The target is an antitoxin, or possibly one domain of it.

Target sequence: MDSKQLLDRITINPEVMIGKPTIRGLRITVEQILKALAAGITVQELLEDYPELEPEDIQAVLLYAAELVSEEQVFEVGTGT

Starting minibinder sequence: ASPTARMLIGKLAEFIAAKHRLTMAQQRLAADPGGREADYNRREIREIEARMRTLRRQLKHLMRLLAEEIANQ

Modelled complex:
Amino acid sequence: MDSKQLLDRITINPEVMIGKPTIRGLRITVEQILKALAAGITVQELLEDYPELEPEDIQAVLLYAAELVSEEQVFEVGTGT
Amino acid sequence: ASPTARMLIGKLAEFIAAKHRLTMAQQRLAADPGGREADYNRREIREIEARMRTLRRQLKHLMRLLAEEIANQ
């Protein structure tokens, strides 16, 4: 699954979780997943605890966080396509 | 996951939360830039931006440590 397809799983809607990034419009935030992983909860445990989650959602969370951290770097503009 | 990787992920969580708070403060300031709370919102924005700079440095350091751990396996 390419990066664009994964990133499409991350949703931002002002009416859901006060605009926090969420997973496919669910009331599960990127922050919740990252905090759980940081606390040592495994991916398998997460998928069991949140039956609506898919393995690709975890990949999307990590990719989104990485992209967001790098977002403020100024790049020389090439073709944006 | 190793203790370094877990700390890295924890800092990512902190960064995501800080970015959201920054966005909310920026929106409040933009909605009423001359208002009663504008100075408070400007101060909050500066503080969050400073915290995000610190988090980026910590993330860079943790990424280096993790890369060293991987290389030594």
């Amino acid at each position: 699954m390419d990066s664009k397809q994964l990133l499409d799983r991350i949703t931002i809607n002002p009416e859901v979780m006060i605009g926090k990034p969420t997973i496919r419009g669910l009331r599960i935030t990127v922050e919740q997943i990252l905090k759980a992983l940081a606390a040592g909860i495994t991916v398998q445990e997460l998928l069991e605890d949140y039956p609506e989650l898919e393995p690709e959602d975890i990949q999307a969370v990590l990719l989104y966080a990485a992209e967001l951290v790098s977002e403020e770097q100024v790049f020389e503009v090439g073709t944006g396509t | 996951a190793s203790p370094t990787a877990r700390m890295l992920i924890g800092k990512l969580a902190e960064f995501i939360a800080a970015k959201h708070r920054l966005t909310m403060a920026q929106q409040r300031l933009a909605a009423d830039p001359g208002g009663r709370e504008a100075d408070y919102n400007r101060r909050e924005i500066r503080e969050i931006e400073a915290r995000m700079r610190t988090l980026r440095r910590q993330l860079k350091h943790l990424m280096r440590l993790l890369a060293e751990e991987i290389a030594n396996q």

The structures and the effect of every sequence change are computed predictions, not measurements.

## Step 1: K19H

K19H comes out ahead of the starting design in the prediction and becomes the incumbent, the design on which further changes are made. Both lysine and histidine at this position in the binder's first helix rest against target L68. A compact, largely uncharged ring may suit that leucine better than a flexible, charged chain.

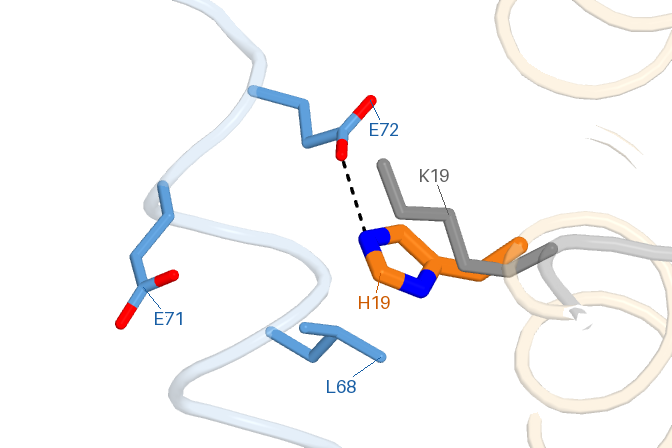
K19H beside target L68, E71 and E72, with the old side chain gray, the new one orange and target residues blue. Only one of the repeated predictions is pictured each time, with dashes for its possible hydrogen bonds; the text goes by what most predictions agree on, which may be fewer bonds.

## Step 2: M52R

M52R is predicted to be harmful and is dropped. Neither methionine nor arginine at this position in the binder's second helix keeps a consistent hold on the target, so the contacts do not explain the loss.

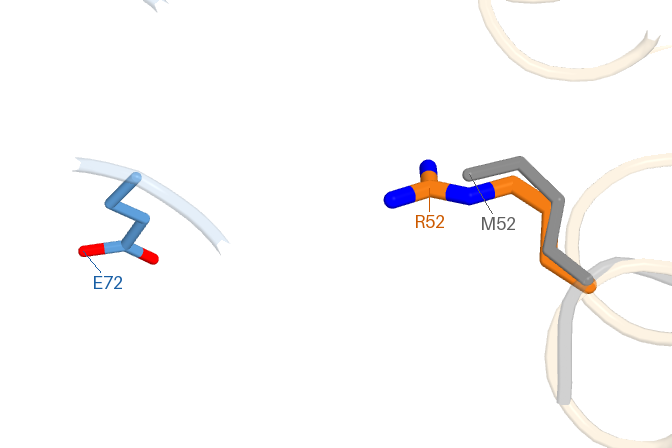
M52R shown with target E72.

## Step 3: R53L

R53L ranks about level with the incumbent, which stays in place. This second-helix residue makes no lasting contact with the target before or after, which may be why its charge can be removed with little effect.

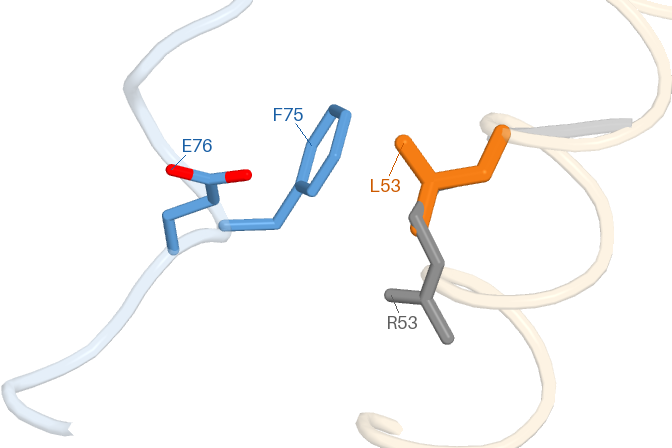
R53L shown with target F75 and E76.

## Step 4: L12V

With L12V the design falls far behind in the prediction, and leucine is retained. Binder L12, in the first helix, sits against target A65, whereas valine only grazes target L34, A65 and V69. Nearby, binder I16 trades its contact with target V30 for one with L68. Leucine's extra length is probably needed to reach a surface formed by so small a residue as alanine.

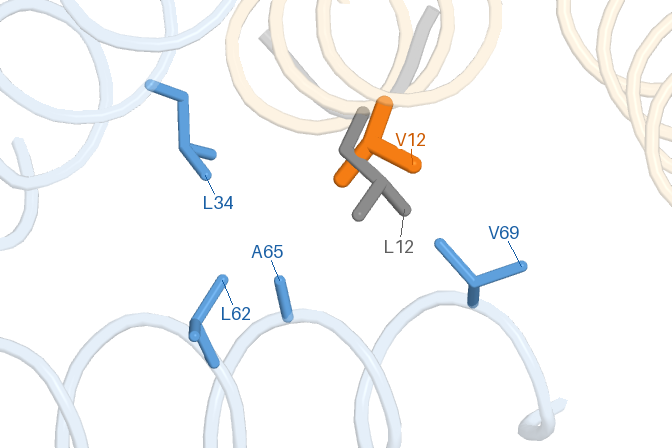
L12V among target L34, L62, A65 and V69.

## Step 5: R6N

R6N ranks lower and is not kept. Near the start of the first helix, binder R6 lies along target A38 and G40 and hydrogen-bonds to the backbone of A39. Asparagine preserves only the A38 contact. Although it can donate hydrogen bonds, it appears too short to make this one.

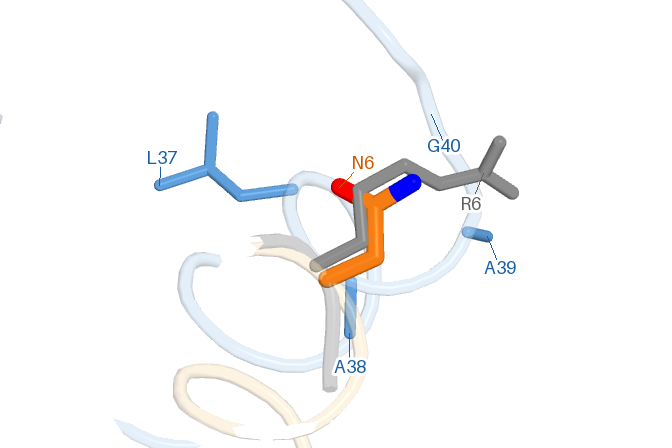
R6N beside target L37, A38, A39 and G40.

## Step 6: R6L+H20S

R6L+H20S is predicted to be very harmful, and both changes are discarded. Leucine, like asparagine, touches target A38 but loses G40 and the bond to A39. Farther along the first helix, binder H20 hydrogen-bonds to the backbone of target I18 and leans on K20, while serine merely brushes target K20 and P21.

New contacts from binder I16 to target E31 and L34, and from binder R56 to the target E71 backbone, do not compensate. Losing both polar anchors plausibly loosens the helix, though the serine's own share is not isolated.

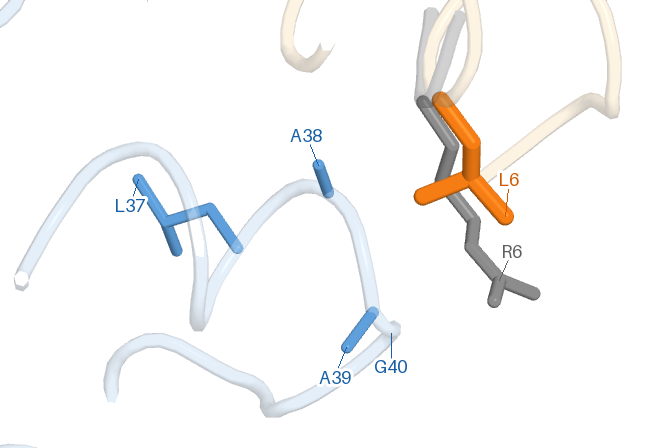
R6L beside target L37, A38, A39 and G40.

## Step 7: I9W+M24V

I9W+M24V comes out roughly even in the prediction and is not adopted. At position 9 in the first helix, tryptophan keeps target L37 and A38 and exchanges L34 for L62, while binder L12 picks up target L34. Valine at position 24 loses methionine's faint touch on target I18. There seems to be room for a large ring at position 9, although opposing effects of the two changes could be cancelling.

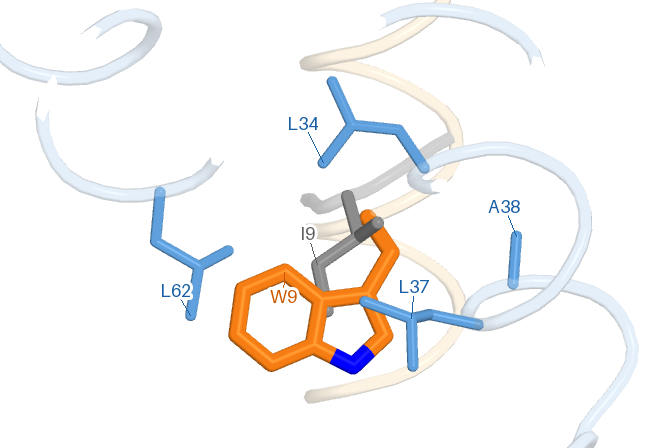
I9W among target L34, L37, A38 and L62.

## Step 8: H19Q

H19Q ranks far lower, so histidine stays. Glutamine still lies against target L68, and the contacts alone do not account for so large a drop. Together with the lysine comparison, the result suggests that histidine's flat ring matters more than the simple absence of charge.

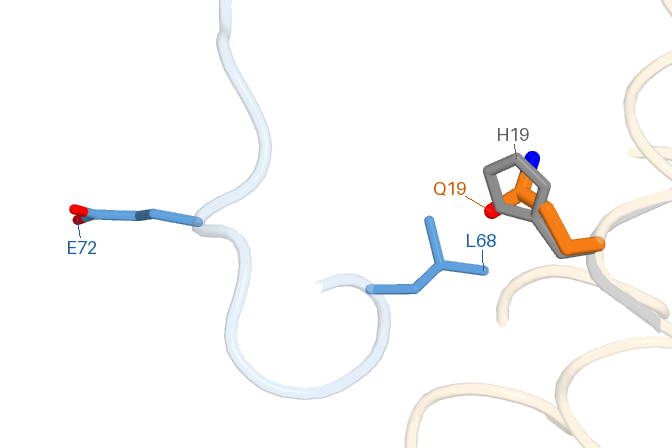
H19Q beside target L68 and E72.

## Step 9: F15Q+I16F

The prediction puts F15Q+I16F far behind, and the pair is rejected. In the incumbent's first helix, F15 covers target L68 and V69, and I16 meets target V30, Y64 and A65. The variant cannot be placed reliably on the target, so its contacts are unknown. A polar amide on a hydrophobic patch, a bulky ring in a tight space, or both could be responsible.

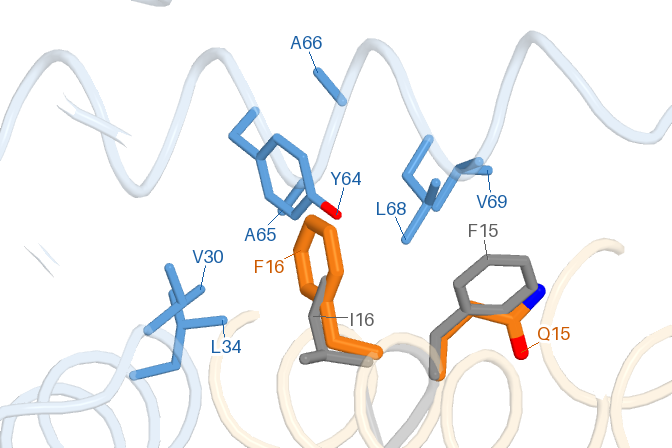
F15Q+I16F laid onto the earlier design's pose, with target V30, L34, Y64, A65, L68 and V69.

## Step 10: M24T

M24T comes out behind in the prediction, leaving the incumbent unchanged. Binder M24, in the first helix, only skims target I18, and threonine, like valine earlier, has no regular contact. That touch may have some value, masked in step 7 by the accompanying tryptophan, but it is thin evidence for a cause.

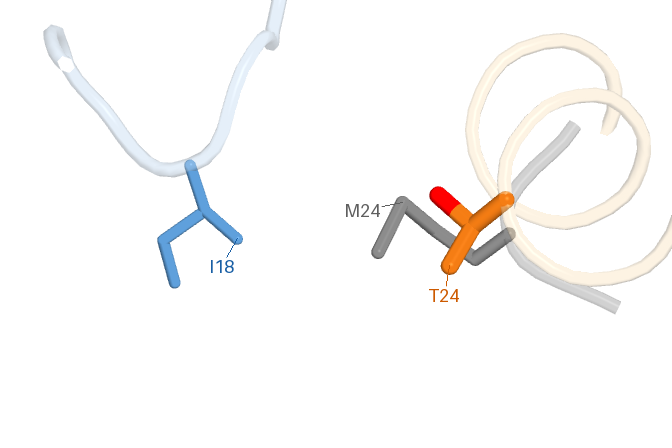
M24T shown with target I18.

## Step 11: H19V+R53Y

H19V+R53Y ranks lower and is set aside. Valine maintains the contact with target L68, and tyrosine at binder position 53 is as unengaged as arginine was. The earlier single changes point to the loss of histidine as the likelier cause, but this pair does not separate the two effects.

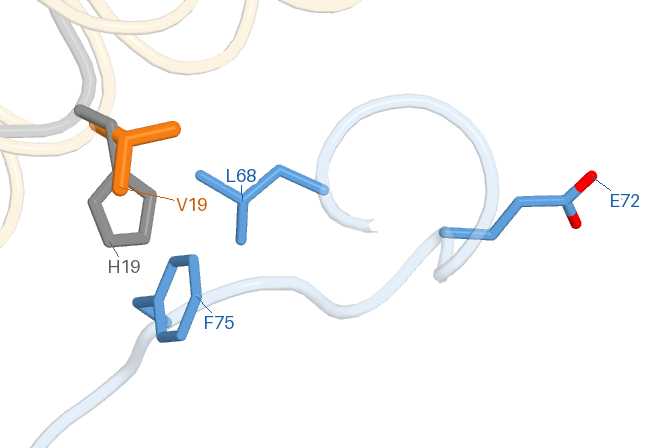
H19V beside target L68, E72 and F75.

## Step 12: R56M

R56M is predicted to be harmful, and arginine remains. From the second helix, binder R56 hydrogen-bonds to the backbone of target V69 and forms a salt bridge with E72. Methionine lies against both residues but supplies neither interaction, suggesting that this site rewards hydrogen-bond donation and positive charge beyond mere contact.

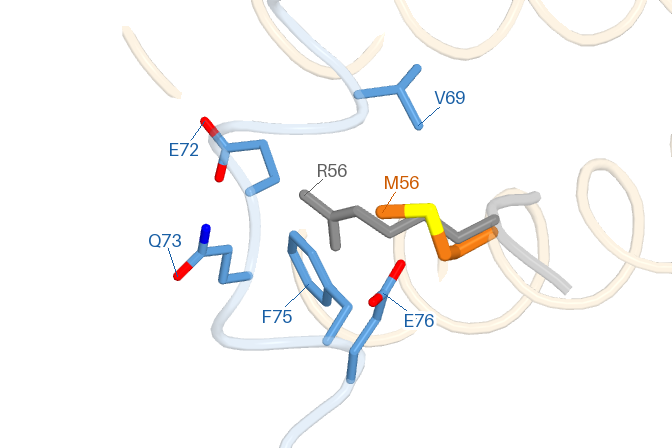
R56M beside target V69, E72, Q73, F75 and E76.

## Step 13: A13L+R56E

A13L+R56E ranks far below the incumbent and goes no further. Beforehand, A13 in the binder's first helix sits against target L34, and binder R56 engages target V69 and E72. Afterwards, the model gives no dependable arrangement of the complex. Leucine may crowd a close approach, and glutamate may repel target E72, but neither can be blamed alone.

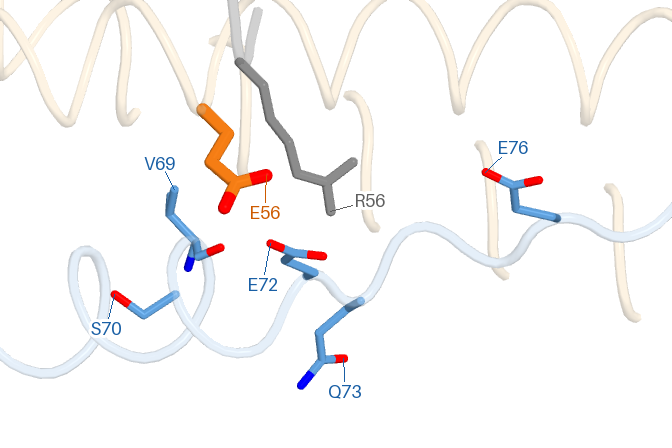
R56E shown with target V69, S70, E72, Q73 and E76.

## Step 14: I16V

I16V is predicted to be helpful and joins H19 in the new incumbent. Valine keeps isoleucine's contacts with target V30 and A65 and touches L34 in place of Y64. It is similarly branched and hydrophobic but one carbon smaller, which may let the first helix settle more comfortably.

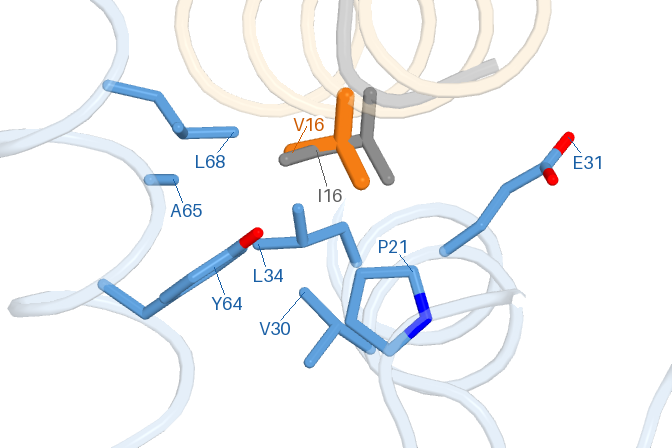
I16V among target V30, L34, Y64, A65 and their neighbours.

## Step 15: I48N+E49R

I48N+E49R is predicted to be harmless but brings no gain, so it is not carried forward. Neither second-helix position engages the target consistently in either design, which may explain why even a charge reversal makes little difference.

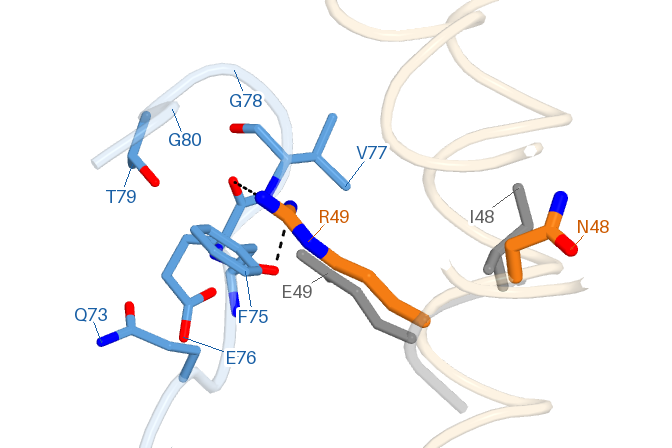
I48N+E49R shown with target Q73 and F75 through G80.

## Step 16: I9F+E49L

I9F+E49L ranks higher and becomes the incumbent. Like tryptophan before it, phenylalanine holds target L37 and A38 and reaches L62, while target L34 passes to binder L12. In the second helix, leucine meets target Q73 and F75 where glutamate had no stable partner, and binder M52 now contacts target Q73. The ring may fill its hydrophobic site better, and the leucine may extend the interface, but the gain belongs to the pair.

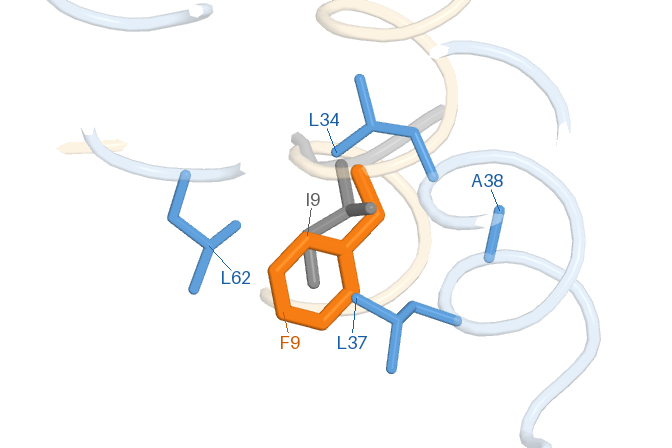
I9F among target L34, L37, A38 and L62.

## The resulting design and the target's preferences

The best design overall carries I9F+I16V+K19H+E49L. It ranks far higher than the start, and its interface is predicted with confidence.

Final sequence: ASPTARMLFGKLAEFVAAHHRLTMAQQRLAADPGGREADYNRREIREILARMRTLRRQLKHLMRLLAEEIANQ

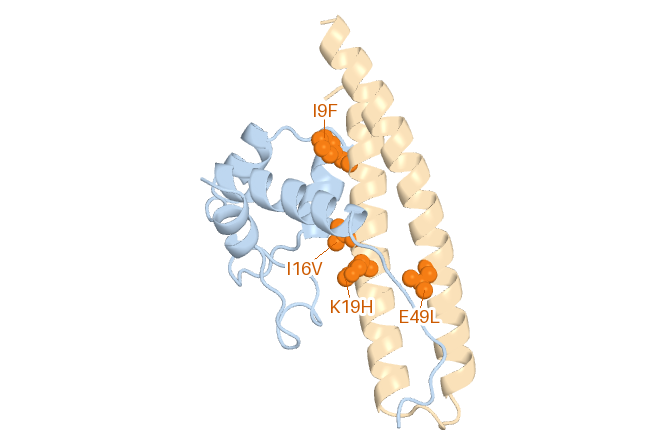
The whole final complex, with the target pale blue, the binder pale orange and side chains that differ from the start as orange spheres.

The predictions favor a first helix whose hydrophobic face is sized to target V30, L34, L37, L62, A65, L68 and V69. On the binder, that means leucine's reach at 12, compact valine at 16 and histidine at 19. Phenylalanine at 9 and 15 and small alanine at 13 complete the face, though these were varied only in pairs.

Around this core, the favored binder residues hydrogen-bond to the target backbone: R6 to target A38 and A39, H20 to target I18, and R56 to target V69 and E71. The target loop bearing Q73 and F75 offers a further surface, covered in the final model by binder L22, L29, I45, R46, L49 and M52, most of them nonpolar.

The predictions disfavor replacing the binder's arginine at 6 or 56, shortening L12, exchanging H19 for lysine or glutamine, and placing threonine at 24 or arginine at 52. On the less certain evidence of paired changes, they also argue against added bulk at 13 or 16, a polar residue at 15, a short one at 20 and a negative charge at 56.